A binder to this Stenotrophomonas helix-turn-helix domain-containing protein must cover a chemically mixed surface, where helices and loops place hydrophobic side chains among carboxylates, amides and exposed backbone. The structures and binding effects described here all come from a model, with nothing tested at the bench.

Target sequence: MLTEFGKALRKLRIDFSLTLGGLGELLGVSAAFLSAVETGRKPVPSNLLAKLQSQLPIGQETLRSLEVAAAKQMNEVVVGLGSQRNDRARELAVAFARRFDTMDAEEVEKMFAQLDKLK

Starting antibody Fv: VH: EVQLVQSGAEVKKPGSSVKVSCKASGGSLSRSAISWVRQAPGQGLEWMGGILPIEDITNYAQKFQGRVTITADESTSTAYMELSSLRSEDTAVYYCARLYFGSSPTYHLFFSWGQGTLVTVSS VL: NFMLTQPHSVSESPGKTVTISCTRSSGSIGSFDVYWYQQRPGSAPTTVIYRNNERPSGVPDRFSGSIDSSSNSASLTISGLKTEDEADYYCQSHESGLFNMVFGGGTKLTVL

Folding the sequences together gives this model.
Amino acid sequence: MLTEFGKALRKLRIDFSLTLGGLGELLGVSAAFLSAVETGRKPVPSNLLAKLQSQLPIGQETLRSLEVAAAKQMNEVVVGLGSQRNDRARELAVAFARRFDTMDAEEVEKMFAQLDKLK
Amino acid sequence: EVQLVQSGAEVKKPGSSVKVSCKASGGSLSRSAISWVRQAPGQGLEWMGGILPIEDITNYAQKFQGRVTITADESTSTAYMELSSLRSEDTAVYYCARLYFGSSPTYHLFFSWGQGTLVTVSS
Amino acid sequence: NFMLTQPHSVSESPGKTVTISCTRSSGSIGSFDVYWYQQRPGSAPTTVIYRNNERPSGVPDRFSGSIDSSSNSASLTISGLKTEDEADYYCQSHESGLFNMVFGGGTKLTVL
Repeated sequence: MLTEFGKALRKLRIDFSLTLGGLGELLGVSAAFLSAVETGRKPVPSNLLAKLQSQLPIGQETLRSLEVAAAKQMNEVVVGLGSQRNDRARELAVAFARRFDTMDAEEVEKMFAQLDKLK
Repeated sequence: EVQLVQSGAEVKKPGSSVKVSCKASGGSLSRSAISWVRQAPGQGLEWMGGILPIEDITNYAQKFQGRVTITADESTSTAYMELSSLRSEDTAVYYCARLYFGSSPTYHLFFSWGQGTLVTVSS
Repeated sequence: NFMLTQPHSVSESPGKTVTISCTRSSGSIGSFDVYWYQQRPGSAPTTVIYRNNERPSGVPDRFSGSIDSSSNSASLTISGLKTEDEADYYCQSHESGLFNMVFGGGTKLTVL
């Protein structure tokens, strides 16, 4: 049984005439690992989509659909601080990461509401 | 930068075959997709087929199915296109084009073109 | 199995800006990256835009590419036109496979 991401990834490899082994070679991972990702036995690695975009000529609509599907199958998301110079903002990112996995559904909805206010 | 160097111009009679070579310098074919594209005098670009050496897969445009054979030799970094049963309408410049998708960031997902090979089919 | 449609010819004066369209007949233009090639008479094509909007080294920044989902098209824009820009221009995308190229019909750019 393929996950939503697994179906999208398999379609992508077929569109580019790649086997799991061929795609694995491009992404620096094993065919077995990719098979496990396609079937949901492993989470989608946080850097996989960036590697896909860098290795294949996929368009922005294809990338967006992969991102949506991947989000349902990720164990982590990496927030780059980049050139953020505000120490309070860096502290916030760390504090958020520490609290995230203990948030209940009500807390999650409150955070969505707060993000909407930032528009 | 990868250069694609093609074999020289050829004059052929109808019914014969031609085999054009395309040598990639400075790179491996295993990290490339190689396409063959032709251009008849005064016409546009027409895709004929291609090869993906990492998967050992070829694909041909329907128009050329049965007449075209595309191969690659990894040891010499050379791709080949052979077109059989030549007709006068096969007179064209034949190009190879390489899409590089290796680990080097230079020219990644960039098409490089060979200089072209004129094939003239005349009685 | 789709077509890319370009205008047959366009013309504009030196110093001005021209835009060459490339419309996809079925499926989304955003599914695969779009490439643009310049071909001068007697010469092989050369890439002037890859991956929708990237310029290879040596291509002037007056060349730009874009995608418009609403019209299902790609565009090549050349600003500050020079007589040396006179050439044929082809858009290209992919069907199934990394080597399955689909070309537009080509656009002859005349700089008057």

Binder residues carry H: (heavy chain) or L: (light chain), target residues have no prefix, and numbering is sequential along each chain. The starting design is the first running best.

## Mutant 1

L:Gly30 to Leu accompanies L:Leu98 to Val. The glycine forms backbone hydrogen bonds with Gln60 and Glu61; the leucine contacts Phe16, Leu56 and Pro57. Predicted binding hardly changes. L:Leu30 keeps those bonds and rests against Glu61, while L:Val98 retains only Phe16, so gain and loss may cancel.

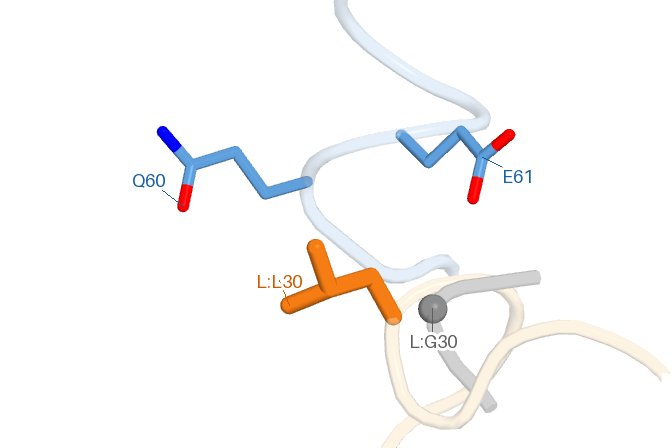
L:Gly30 to Leu beside Gln60 and Glu61, with the old residue gray, the new orange and the target blue. Here and below, any dashes link polar atoms that lie close in one sampled model; the discussion ignores those that don't recur across predictions.

## Mutant 2

H:Ile54 to Phe and H:Glu55 to Phe alter CDR-H2, where the isoleucine touches Glu25 and the glutamate contacts Leu18 and hydrogen-bonds to Thr19 and Gly22. Binding is predicted to stay similar. Both rings meet Glu25, and H:Phe55 also covers Leu18 and Gly22, perhaps offsetting the lost bonds.

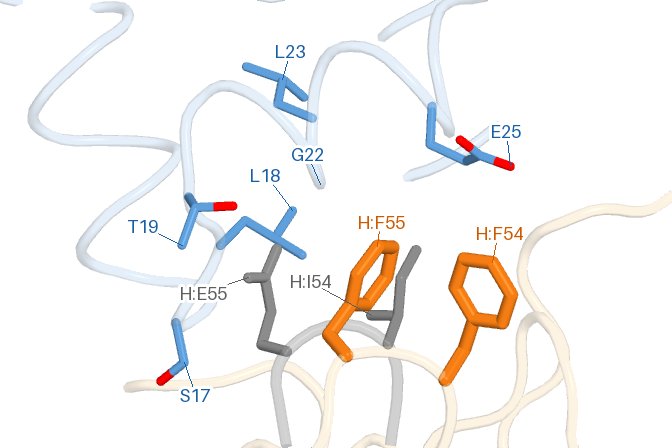
H:Ile54 to Phe and H:Glu55 to Phe near Leu18, Thr19, Gly22 and Glu25.

## Mutant 3

L:Asp33 to Phe and L:Arg51 to Ser replace residues that hydrogen-bond to target backbone, the first at Pro57, the second at Gln53 and Leu56. The predicted effect is neutral. L:Ser51 makes no lasting contact, but L:Phe33 lies against Pro57 and Ile58, which may compensate.

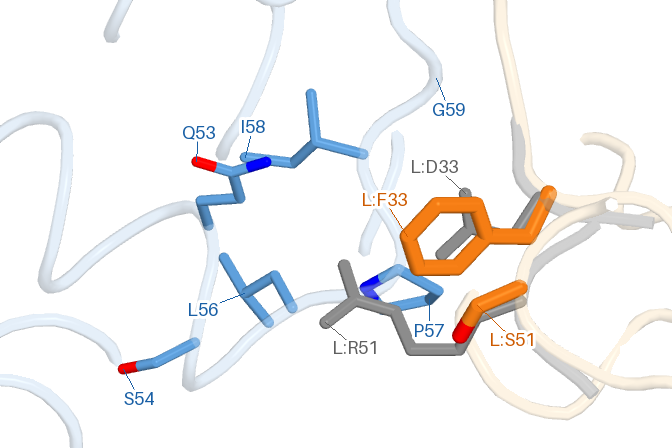
L:Asp33 to Phe and L:Arg51 to Ser with Gln53, Leu56, Pro57 and Ile58.

## Mutant 4

L:Phe32 to Arg removes a ring resting on Asp15 and Phe16. Modelled binding holds level, and the start remains the running best. Arginine still touches Phe16 and hydrogen-bonds to the Asp15 backbone, suggesting that aromaticity is dispensable here.

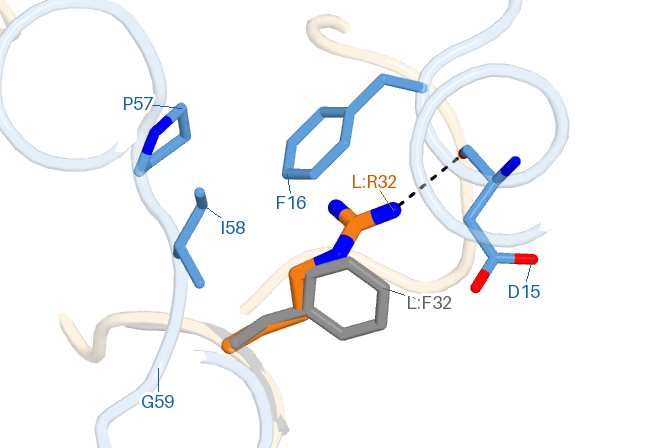
L:Phe32 to Arg beside Asp15 and Phe16.

## Mutant 5

H:Phe101 to Leu changes a CDR-H3 contact with Leu26. This replacement is predicted to strengthen binding and is carried forward. Leucine retains Leu26, which H:Ile54 now also reaches. H:Leu109 trades Pro57 for Ser54, L:Arg51 settles against Gln53, and H:His108 loses its Ser54 hydrogen bond and Gln55 contact. The smaller side chain may let neighbouring loops seat better.

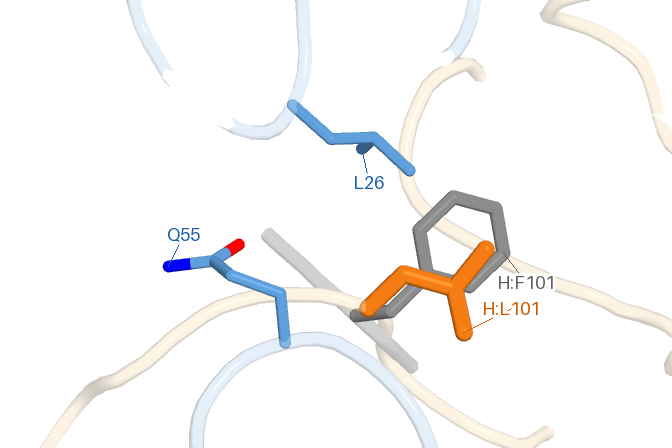
H:Phe101 to Leu near Leu26 and Gln55.

## Mutant 6

H:Leu101 to Phe restores the ring at Leu26, while L:Ser96 to Arg replaces a residue grazing Ile14 and Asp15. The pair is predicted to weaken binding. L:Arg96 stays peripheral, and the earlier H:His108 and H:Leu109 contacts return. Given mutant 5, phenylalanine is the likelier cause.

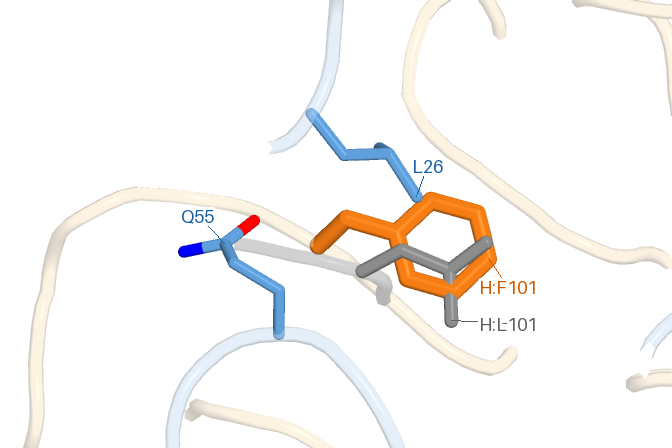
H:Leu101 to Phe near Leu26 and Gln55.

## Mutant 7

L:Leu98 to Lys puts a charge where CDR-L3 meets Phe16, Leu56 and Pro57. Little change in binding is predicted. Lysine merely brushes Asp15 and Ser17, but L:Phe99 takes up contact with Phe16, possibly standing in for the leucine.

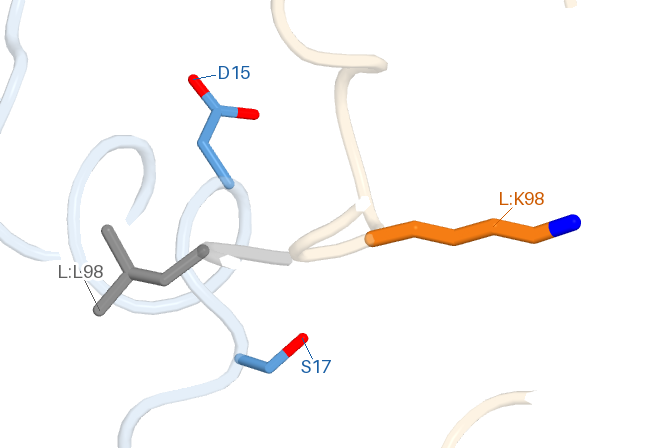
L:Leu98 to Lys near Asp15 and Ser17, with the old binder overlaid on the new pose.

## Mutant 8

L:Phe32 to Arg, at the Asp15 and Phe16 contact, comes with L:Asn52 to Asp, at the edge of Gln60. Together they are predicted to strengthen binding, and both enter the running best. L:Arg32 rests on Phe16, while L:Asp52 only skims Gln60. These contacts do not explain the gain, and neither replacement is isolated on this background.

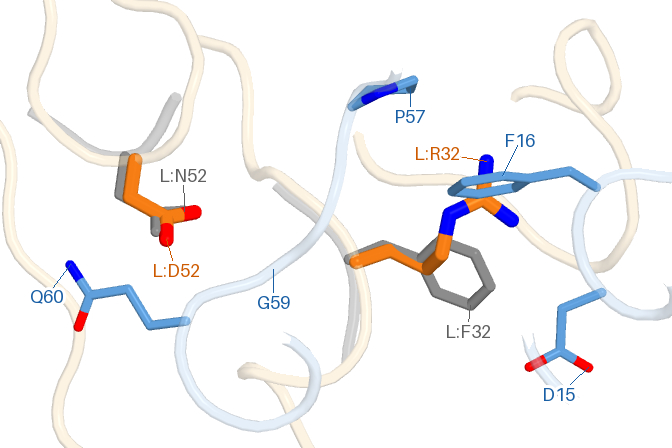
L:Phe32 to Arg and L:Asn52 to Asp with Asp15, Phe16 and Gln60.

## Mutant 9

L:Asp33 to Asn and L:Asp52 to His remove two acids, one against Pro57 and one grazing Gln60. Weaker binding is predicted. Yet L:Asn33 adds a backbone hydrogen bond to Pro57, and L:His52 leans on Gln60. The cost may lie elsewhere, as H:Arg31 leaves Leu26 and H:Leu109 leaves Leu56.

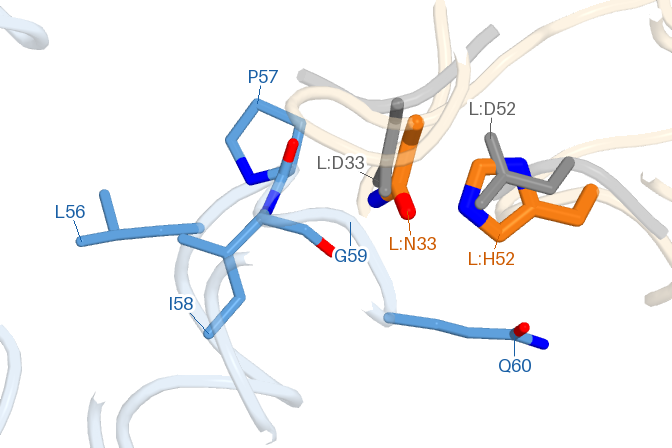
L:Asp33 to Asn and L:Asp52 to His beside Pro57 and Gln60.

## Mutant 10

H:Glu55 to Arg and L:Arg51 to Tyr replace hydrogen-bond partners of Thr19 and Gln53, respectively. The combination is predicted to weaken binding greatly. No reliable pose emerges, so new contacts are unknown. Both positions tolerated change earlier; these particular side chains, or disturbing both sites together, may be responsible.

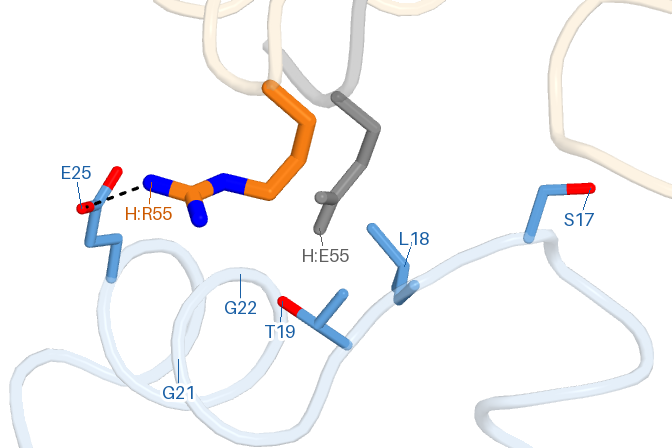
H:Glu55 to Arg with Leu18, Thr19 and Gly22.

## Mutant 11

L:Asp33 to Arg reverses a charge beside Pro57, which the aspartate touches. This is predicted to weaken binding. Arginine keeps Pro57 and adds packing and a hydrogen bond at Ile58, but L:Arg51 loses its packing against Gln53. Since phenylalanine was tolerated alongside L:Ser51, repulsion between the arginines is plausible.

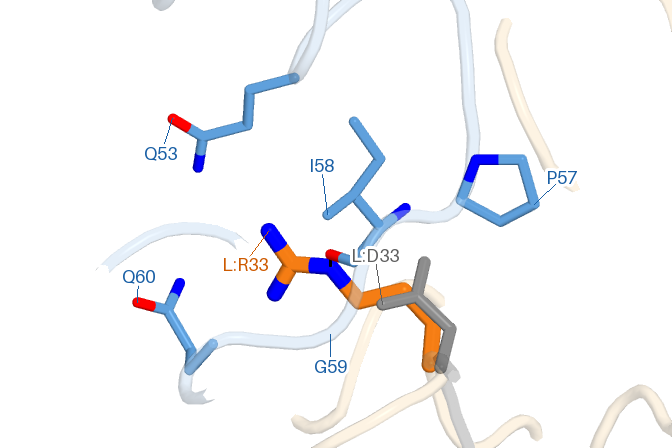
L:Asp33 to Arg near Gln53, Pro57 and Ile58.

## Mutant 12

L:Asp52 to Gly deletes a side chain that scarcely reaches Gln60. Predicted binding is essentially unchanged. Glycine makes no persistent contact, while L:Asp33 and L:His94 gain interactions with Pro57. The carboxylate at L:52 appears unnecessary.

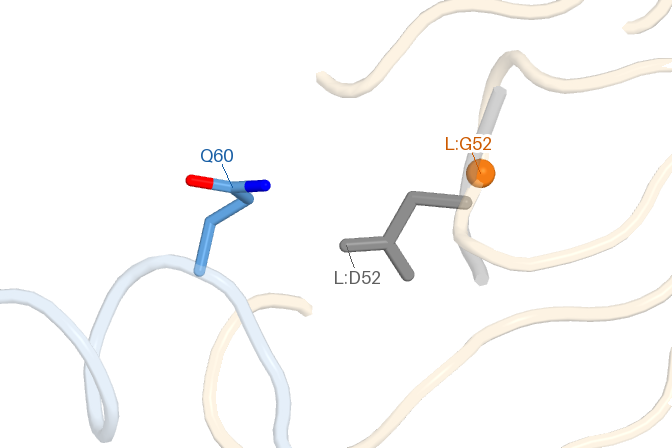
L:Asp52 to Gly beside Gln60.

## Mutant 13

H:Ile54 to Gly removes packing against Glu25 and Leu26, and H:Gly102 to Arg enlarges a residue whose backbone bonds to Gln55. Binding is predicted to weaken sharply. The binder cannot be placed with confidence; lost hydrophobic cover, crowding in CDR-H3 or both could contribute.

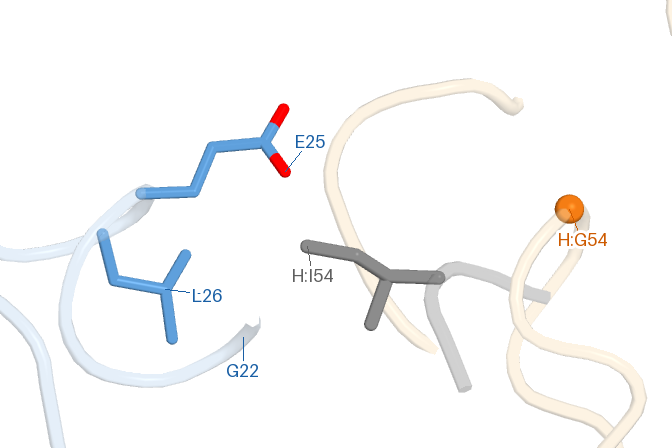
H:Ile54 to Gly, overlaid on the earlier pose, with Gly22, Glu25 and Leu26.

## Mutant 14

H:Leu101 to Ile alters the Leu26 contact, and L:Leu98 to Arg the contact with Phe16 and Pro57. Much weaker binding is predicted. Isoleucine touches Leu26 and Gln55, H:Arg31 leaves Leu26, and L:Arg98 exchanges its packing for a backbone bond with Asp15. Lysine was tolerated at L:98, so charge alone seems an insufficient explanation, and isoleucine's branching may matter.

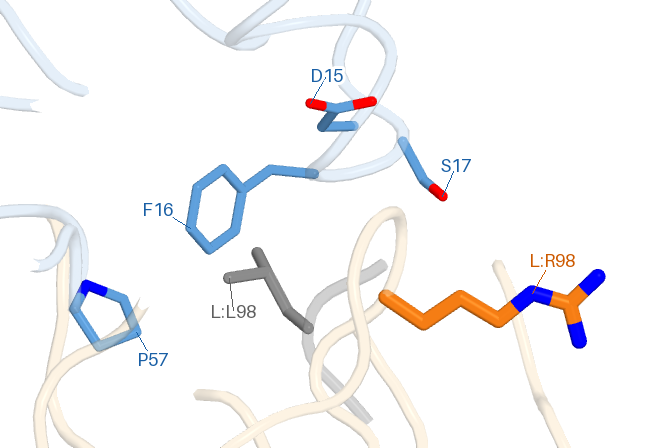
L:Leu98 to Arg near Asp15, Phe16 and Pro57.

## Mutant 15

H:Ser103 to Leu and L:Gly30 to Gln change residues whose backbones bond to Gln55 and to Gln60 and Glu61, respectively. They are predicted to weaken binding substantially. H:Leu103 meets Leu27 instead of Gln55, whereas L:Gln30 keeps its bonds and rests on Glu61. Because L:30 accepted leucine earlier, suspicion falls on H:Leu103, though it is not isolated.

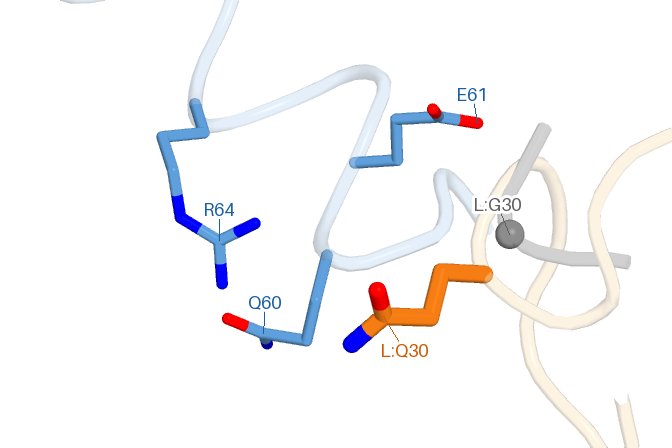
L:Gly30 to Gln with Gln60, Glu61 and Arg64.

## Mutant 16

H:Gly102 to Thr adds a small branch where the backbone bonds to Gln55. Modelled binding stays about the same. Threonine only brushes Ser54 and Gln55, but new Pro57 interactions from H:Leu109, L:Asp33 and L:His94 may balance the lost bond.

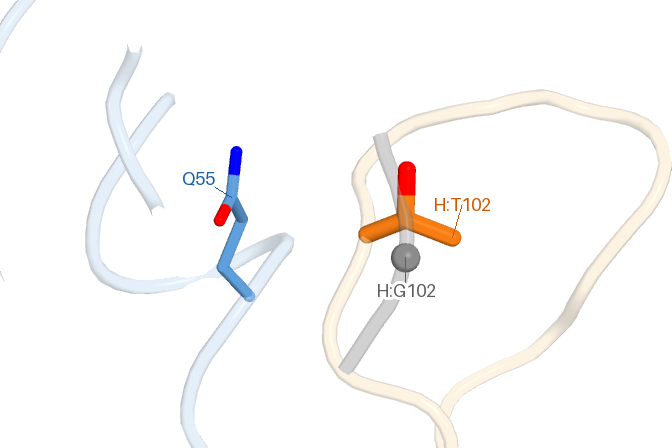
H:Gly102 to Thr beside Gln55.

## Mutant 17

H:Ser30 to Arg and L:Tyr35 to Asp replace a serine without stable target contact and a tyrosine grazing Pro57. The pair is predicted to strengthen binding and is kept. H:Arg30 forms a salt bridge with Glu25, while L:Asp35 has no lasting target partner. The charge pairing is the likelier contributor, although neither replacement is tested alone.

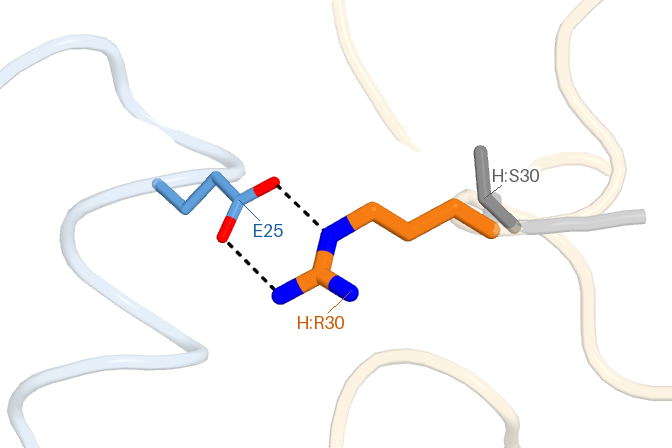
H:Ser30 to Arg beside Glu25.

## The overall best

Mutant 17 ranks highest, with a confidently modelled interface and far stronger predicted binding than the start. It carries H:Ser30 to Arg, H:Phe101 to Leu, L:Phe32 to Arg, L:Tyr35 to Asp and L:Asn52 to Asp.

Final sequence: VH: EVQLVQSGAEVKKPGSSVKVSCKASGGSLRRSAISWVRQAPGQGLEWMGGILPIEDITNYAQKFQGRVTITADESTSTAYMELSSLRSEDTAVYYCARLYLGSSPTYHLFFSWGQGTLVTVSS VL: NFMLTQPHSVSESPGKTVTISCTRSSGSIGSRDVDWYQQRPGSAPTTVIYRDNERPSGVPDRFSGSIDSSSNSASLTISGLKTEDEADYYCQSHESGLFNMVFGGGTKLTVL

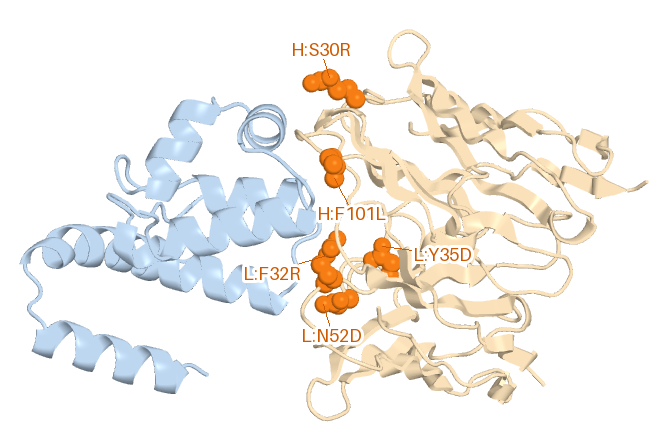
The final complex, with the target pale blue, the binder pale orange and side chains differing from the start as orange spheres.

The predictions favor aliphatic cover for Leu26 from H:Ile54 and H:Leu101, with leucine preferred over phenylalanine at H:101. Beside it, H:Arg30 pairs with Glu25, H:Arg31 bonds to target backbone, and H:Glu55 bonds to Thr19 and Gly22. L:Arg32, L:Leu98, L:Asp33 and H:Leu109 cover Phe16 and the stretch from Ser54 to Pro57, ringed by hydrogen bonds from L:Arg51 to Gln53, L:Ser28 to Glu61 and L:Gly97 to Asp15.

The predictions disfavor arginine at L:33. On evidence from paired replacements only, they also argue against stripping H:54, adding bulk at H:102 or H:103, and changing H:55 with L:51 or H:101 with L:98. Extra local contacts appear to help little when packing elsewhere is lost.